# Designing a minibinder against adenosylcobinamide kinase

The target is adenosylcobinamide kinase from Priestia, an enzyme of vitamin B12 biosynthesis. The site spans a helix, neighbouring strands and a loop.

Target sequence: MLIFLTGGVRSGKSTYAEALVERLLNKEAVYIATSKKTDAEMKERIKAHKLARKEGRVPWRTLEQQQGMSTLFPSLKETDVVLLDCATNWLANELFTPPSYNWPSNWEWIVANMVDEVKALHKKVRHLIVVSNEIFQGGYEEGVTANYMKALGRFHVEVVKRADVAGEIVGGIPRLKKGQVHL

Starting binder, 94 residues: MSFLEEVIERLERVADRYRRRARRASGERRRRLLIQIHYLEVAIDVLRETLANEGDTRDRANDILAFLGMSPFALEEDAYEDLAREIDEIRARR

Structure prediction before any mutation:
Amino acid sequence: MLIFLTGGVRSGKSTYAEALVERLLNKEAVYIATSKKTDAEMKERIKAHKLARKEGRVPWRTLEQQQGMSTLFPSLKETDVVLLDCATNWLANELFTPPSYNWPSNWEWIVANMVDEVKALHKKVRHLIVVSNEIFQGGYEEGVTANYMKALGRFHVEVVKRADVAGEIVGGIPRLKKGQVHL
Amino acid sequence: MSFLEEVIERLERVADRYRRRARRASGERRRRLLIQIHYLEVAIDVLRETLANEGDTRDRANDILAFLGMSPFALEEDAYEDLAREIDEIRARR
């Protein structure tokens, strides 16, 4: 299955997604962390996953990858249940970190490639859960921000098209807009 | 009109309402309306591409409604519910 979940800061979306991974688990759970290494919330999740593995509770394996998800494919198996956390940071990294130096005129190409990588990930593994975050605490800035918003919208629409389940998590509670899944 | 052409027409009506509100708004309110208009425009563009390349598929309207109902900048709740009801009405007539 491809599952697409959104939510705001402290919505419980990552915790809900982790519970889905555990419910759908076959052999290994894979956590793809897209935030920079200075992200405290991501560090705490990685630490919790390592502890769960060490204690034999959940077989989490962590892959720290900010962009270029196709480079991970040799590390993935058809039995893996993969959590990609999060697509919002992934998009920002693809748009604003080299080699996408010319991104203002090429954002459609970058988004199309990311959609192709989601399709390939989904085909490669048993289940793929993609989490997307609320993107801005700051202001809307014309030009750069508008192009980022268009890119994010297009990426979300294309992932929803391919998803078996899509919804938002609010206060730990799922509000599914496409498909069904139960914990 | 085809199913998706009617859905596009409803989306364009919502987008036009938001554009009128944005022309009369300023500051944070205008910024939020412009973002919502961007997402409505993305939805309309995707449905037009679907008609051109794949035909009049009902599932694509469901995908668009799901998209417009999910954060980060979903439609306002009343607009979303009205749109969902209108799409269901179009579906029932067909």
């Amino acid at each position: 299955m491809l599952i697409f979940l959104t939510g705001g800061v402290r919505s419980g979306k990552s915790t809900y997604a982790e519970a889905l991974v555990e419910r759908l688990l076959n052999k290994e759970a894979v956590y793809i962390a897209t935030s920079k290494k200075t992200d405290a919330e991501m560090k705490e999740r990685i630490k919790a996953h390592k502890l769960a593995r060490k204690e034999g509770r959940v077989p989490w394996r962590t892959l720290e990858q900010q962009q270029g998800m196709s480079t991970l494919f040799p590390s993935l198996k058809e039995t893996d249940v993969v959590l990609l956390d999060c697509a919002t940071n992934w998009l920002a990294n693809e748009l604003f970190t080299p080699p996408s130096y010319n991104w203002p005129s090429n954002w459609e190409w970058i988004v199309a490639n990311m959609v192709d990588e989601v399709k390939a990930l989904h085909k490669k593994v048993r289940h793929l859960i993609v989490v997307s975050n609320e993107i801005f605490q700051g202001g809307y800035e014309e030009g750069v921000t508008a192009n980022y918003m268009k890119a994010l919208g297009r990426f979300h629409v294309e992932v929803v098209k391919r998803a078996d389940v899509a919804g938002e998590i609010v206060g730990g509670i799922p509000r599914l807009k496409k498909g069904q899944v139960h914990l | 009109m085809s199913f998706l052409e009617e859905v596009i027409e409803r989306l364009e009506r919502v987008a036009d309402r938001y554009r009128r509100r944005a022309r009369r708004a300023s500051g944070e309110r205008r910024r939020r309306l412009l973002i919502q208009i961007h997402y409505l425009e993305v939805a309309i563009d995707v449905l037009r591409e679907t008609l051109a390349n794949e035909g009049d598929t009902r599932d694509r309207a469901n995908d668009i409604l799901a998209f417009l109902g999910m954060s980060p900048f979903a439609l306002e709740e009343d607009a979303y519910e009205d749109l969902a009801r209108e799409i269901d009405e179009i579906r029932a007539r067909r």

All structures and outcomes here are model predictions, plausible but untested. Each design is compared with the reference, the best binder so far, initially the starting sequence. Replacements are always in the binder.

## E54T and M70S

Does the E54T, M70S variant bind more tightly than the reference?

Prediction: No, far less tightly. In the reference, binder E54 forms a salt bridge with target K161, while the loop residue M70 lies against target F4, T6, A166, G167 and K177. The variant has no reliable placement. Threonine lacks the charge and serine the nonpolar reach, so either could be responsible.

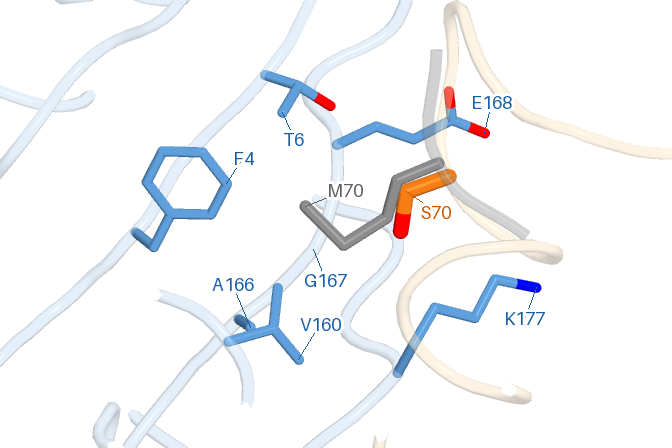
M70S near target F4, T6 and K177, with the old side chain gray, the new one orange and target residues blue. These views use one predicted model apiece and draw its polar contacts as dashes; the text goes by what most predictions agree on, which may be fewer bonds.

## E49P and Y80R

Do E49P and Y80R tend to improve or spoil binding?

Prediction: They tend to spoil it badly. Binder E49, in helix 2, pairs with target R154, and Y80, in helix 4, grazes target K177. The model cannot settle on a complex. Proline removes a charge and may distort the helix, while arginine could repel K177.

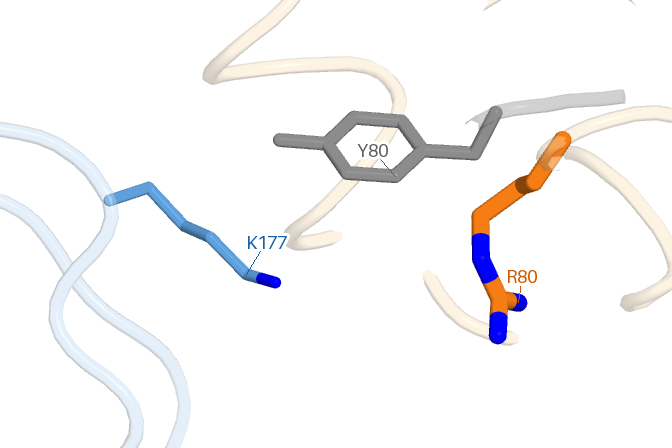
Y80R beside target K177.

## I35N, V46A, M70A and S71Y

Could I35N, V46A, M70A and S71Y cost the binder some grip?

Prediction: Yes, the grip loosens greatly. Binder A46 only brushes target V157, where valine met both R154 and V157. A70 touches G167 and gains a backbone hydrogen bond to T6, but loses methionine's other contacts. Y71 trades a backbone bond to target E168 for contact with E134 and H156, and N35 shifts to F136. Lost nonpolar contact is a plausible cause.

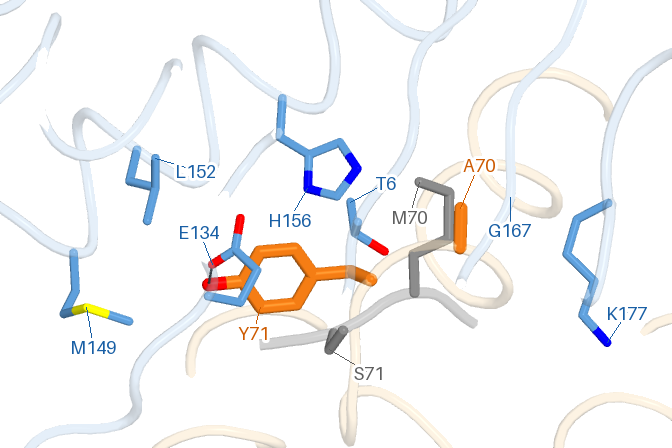
M70A and S71Y among target T6, E134, H156 and G167.

## F67W and G69D

Do F67W and G69D, both in helix 3, damage the interface?

Prediction: Yes, binding likely suffers. Binder W67 retains phenylalanine's contacts with target G153, H156 and V157 and adds V160, while D69 forms a salt bridge with K177. However, binder R31 loses target Y140, H38 gives up its hydrogen bond there, and Y39 leaves M149. The larger ring may shift the binder, offsetting local gains.

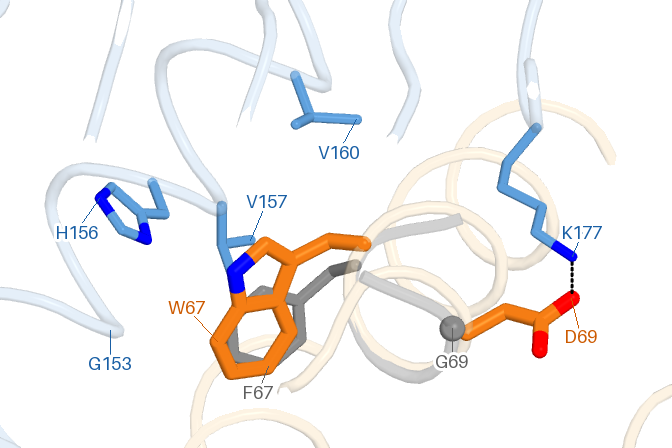
F67W and G69D with target G153, H156, V157, V160 and K177.

## M70E and S71R

Does binding get worse or better with M70E and S71R?

Prediction: Much worse, most likely. These loop residues ordinarily cover the patch around target F4 and bond through the backbone to E168. No dependable arrangement emerges for the variant. Burying glutamate on that largely nonpolar patch would be costly, although arginine may contribute too.

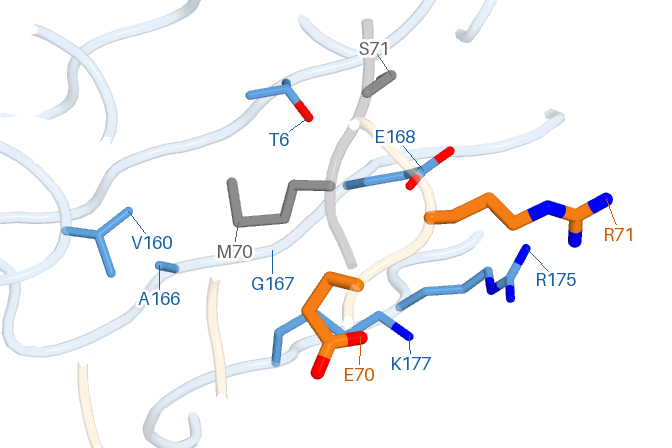
M70E and S71R laid onto the earlier design's pose, near target T6, E168 and K177.

## D63Y, M70W and S71Y

What happens to affinity with D63Y, M70W and S71Y?

Prediction: Affinity falls sharply. Binder D63, in helix 3, touches target K161 and pairs with K178, a salt bridge tyrosine cannot make. Two bulky rings may also crowd the loop. With the variant's position uncertain, these explanations remain inferences.

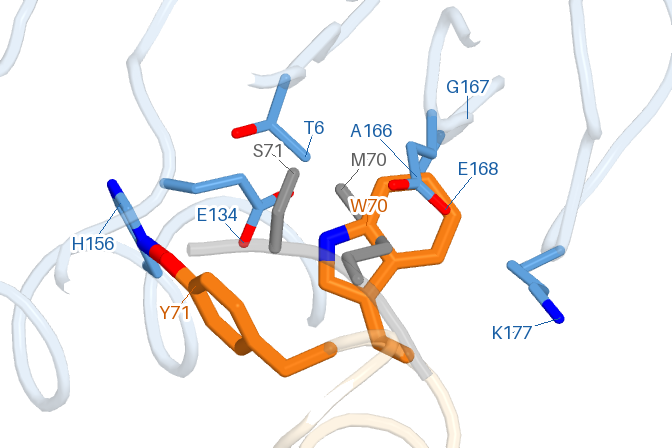
M70W and S71Y near target T6, H156 and E168.

## R58V and R60L

Does the R58V, R60L variant bind more tightly than the reference?

Prediction: Yes, more tightly. In helix 3, binder R60 pairs with target E158 but sits close to the similarly charged K161. Leucine still touches K161, and removing the repulsion may outweigh losing the salt bridge. Position 58 makes no lasting contact either way. Binder I35 and V42 gain target M149 and R154 respectively, while R31 and H38 lose interactions with Y140. Both replacements enter the reference.

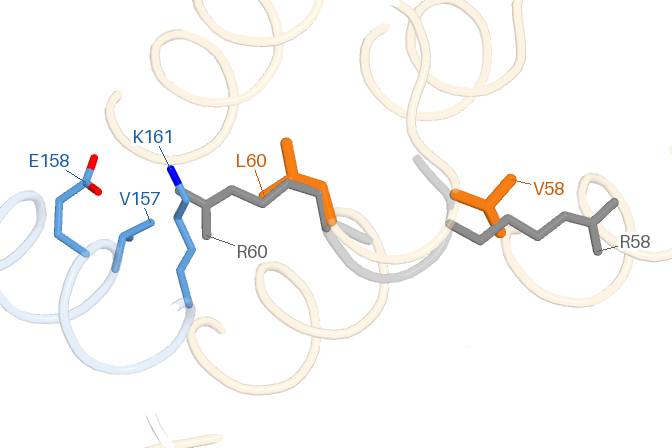
R60L and R58V with target V157, E158 and K161.

## F67W and S71L

Do F67W and S71L tend to improve or spoil binding?

Prediction: They tend to spoil it. Binder W67 again reaches target V160 and now hydrogen-bonds to H156. L71, however, loses serine's hydrogen bonds, including the backbone bonds to target T6 and E168. Both designs with W67 fare worse, though neither isolates it.

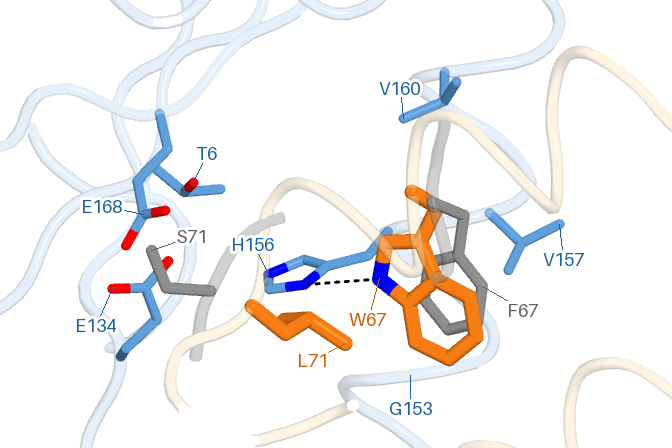
F67W and S71L with target T6, H156, V160 and E168.

## R31E, I35K and F67I

Could R31E, I35K and F67I cost the binder some grip?

Prediction: Yes, the grip loosens greatly. Binder R31 has no persistent partner, but I35 rests on target M149 and F67 covers G153, H156 and V157. The variant cannot be placed with confidence. Lysine brings charge to a nonpolar contact, and branched isoleucine may cover the target helix less well than a flat ring.

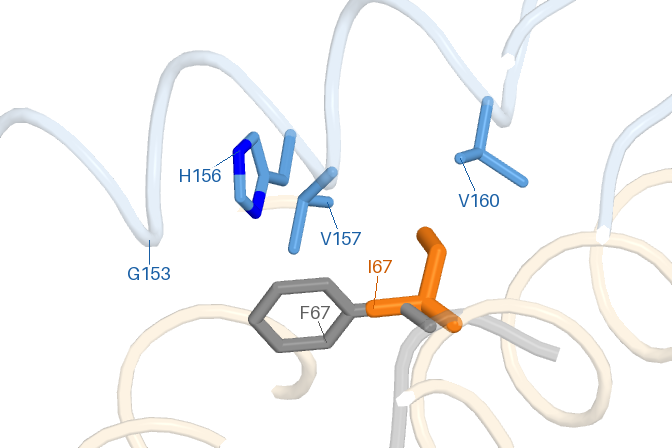
F67I against target G153, H156, V157 and V160.

## H38Y, S71E, Y80L and D88E

Do H38Y, S71E, Y80L and D88E damage the interface?

Prediction: No, they likely benefit binding. In helix 2, binder Y38 keeps histidine's contact with target A146 and adds K150, whose long side chain suits an aromatic neighbour. E71 preserves the backbone bonds to target T6 and E168, despite approaching E168's like charge. L80 and E88 make no regular contact, and binder V42, V46 and M70 each shed some contact. Tyrosine may explain the gain, but is not tested alone. All four replacements are carried forward.

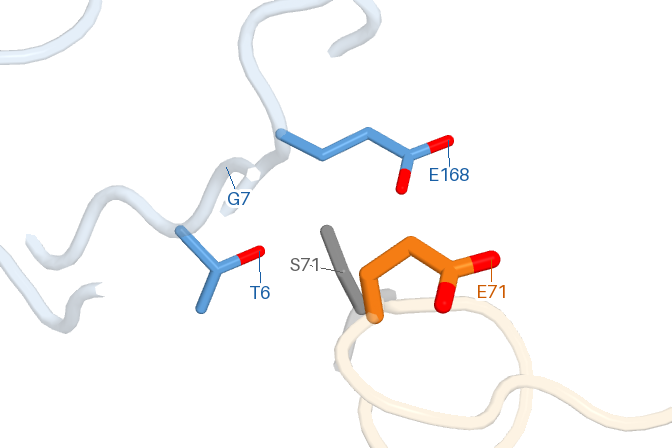
S71E beside target T6, G7 and E168.

## A66L and F67L

Does binding get worse or better with A66L and F67L?

Prediction: Much worse, most likely. Binder A66 sits against target K177, and F67 against the target helix. The model finds no convincing fit for the variant. Leucine may be too large at 66, or a poor substitute for the ring at 67.

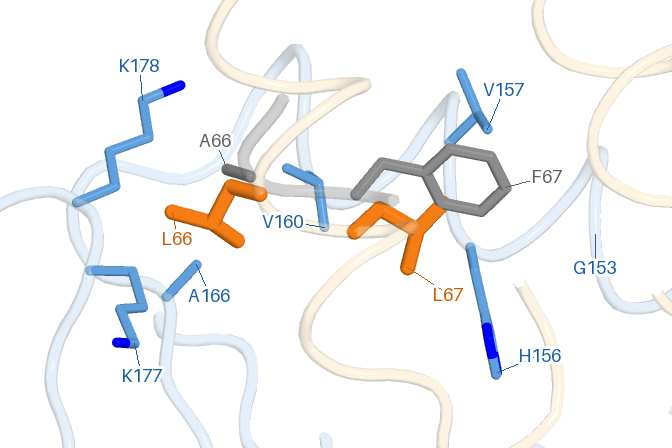
F67L and A66L near target H156, V157 and K177.

## R30H, R31K, I35R and F73H

What happens to affinity with R30H, R31K, I35R and F73H?

Prediction: Affinity falls sharply. Binder R35 leaves target M149 for F136 and Y140, and the loop residue H73 trades contact with I135 for a hydrogen bond to E134. K31 loses Y140, while position 30 stays clear of the target. Binder Y39 also leaves target M149 and G153, suggesting that the more polar side chains draw the binder away from the target helix.

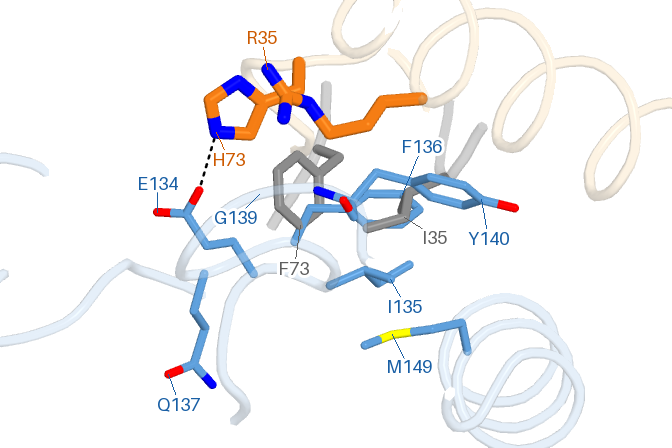
I35R and F73H near target E134, F136, Y140 and M149.

## Y39G, A52E and N62D

Does the Y39G, A52E, N62D variant bind more tightly than the reference?

Prediction: Yes, more tightly. In helix 2, glycine gives up tyrosine's contacts with target M149 and G153, and positions 52 and 62 have no steady partners before or after. Yet binder V42 regains target G153, V46 regains V157, and F73 reaches L152. Removing the ring may let these residues settle closer, though the other replacements could matter. All three join the reference.

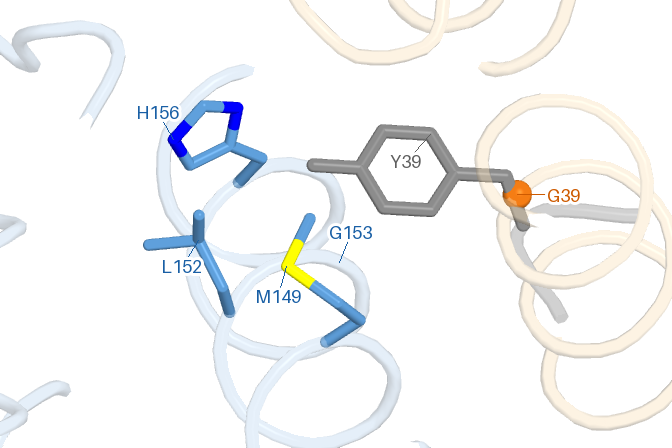
Y39G beside target M149, L152, G153 and H156.

## R31I and V42W

Do R31I and V42W tend to improve or spoil binding?

Prediction: They tend to spoil it badly. Binder R31 only skims target Y140, whereas V42 nestles against K150, G153 and R154. The variant's placement is unresolved. Tryptophan probably overfills a space suited to valine.

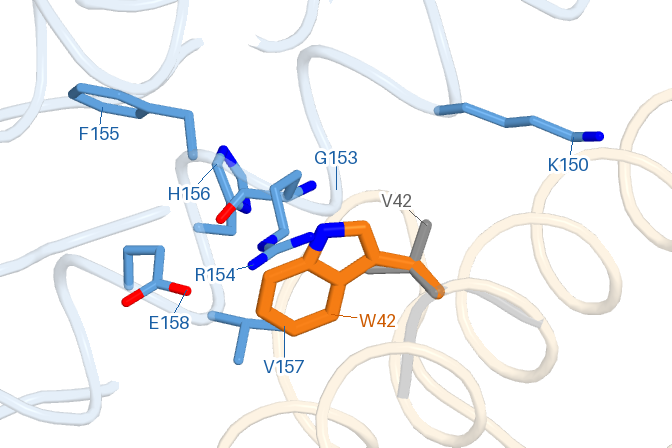
V42W laid onto the earlier design's pose, near target K150, G153 and R154.

## R31M, D63H, M70L and F73M

Could R31M, D63H, M70L and F73M cost the binder some grip?

Prediction: Yes, the grip loosens greatly. Binder H63 replaces the salt bridge to target K178 with a hydrogen bond. L70 gains E168 but loses V160 and A166. M73 abandons phenylalanine's contacts with target M149, L152, G153 and H156, and M31 has no stable partner. Several losses probably add up.

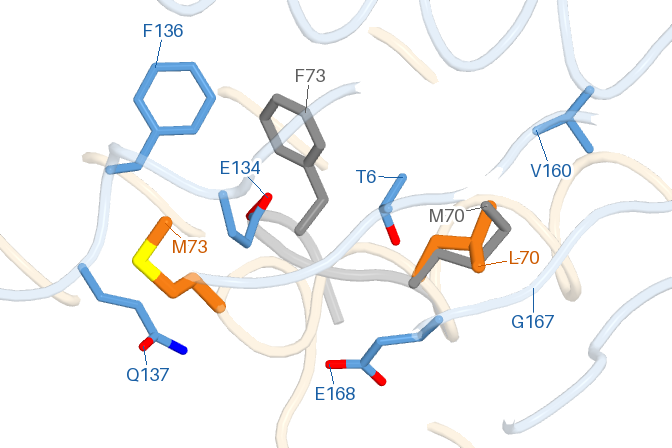
M70L and F73M near target T6, E134, V160 and E168.

## What this target wants

The best design carries H38Y, Y39G, A52E, R58V, R60L, N62D, S71E, Y80L and D88E. It is predicted to bind far better than the start, with a confidently modelled interface.

Final sequence: MSFLEEVIERLERVADRYRRRARRASGERRRRLLIQIYGLEVAIDVLRETLENEGDTVDLADDILAFLGMEPFALEEDALEDLAREIEEIRARR

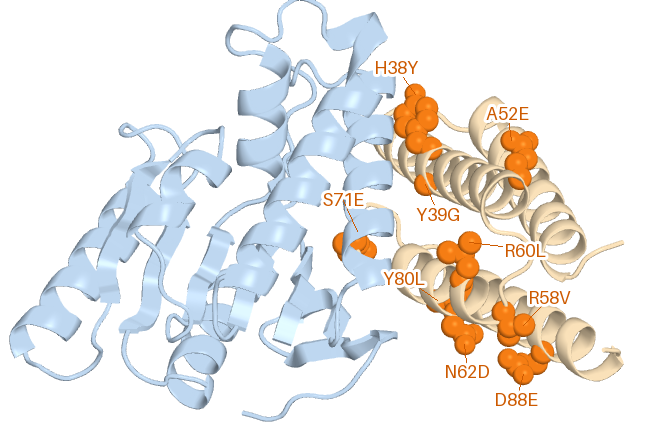
The final complex, with the target pale blue, the binder pale orange and side chains that differ from the start as orange spheres.

Because replacements come in groups, individual preferences are inferences. The predictions favor close nonpolar contact along the target helix from A146 to K161. The binder supplies I35 and Y38, compact valines at 42 and 46, and phenylalanines at 67 and 73, with glycine at 39 apparently leaving room.

On the target strands, the predictions favor M70 over the patch around F4, since every design replacing it fares far worse, whether the substitute is small, charged, branched or bulky. At 71, preserving the backbone bonds to target T6 and E168 appears to matter more than side-chain charge.

Around this core, binder E41, E49, D63 and E77 pair with target K150, R154, K178 and R175 respectively, and neutral L60 sits beside K161. The predictions argue against positive charge at 60, polar residues at 35, added bulk at 42 or 66, and replacing either phenylalanine.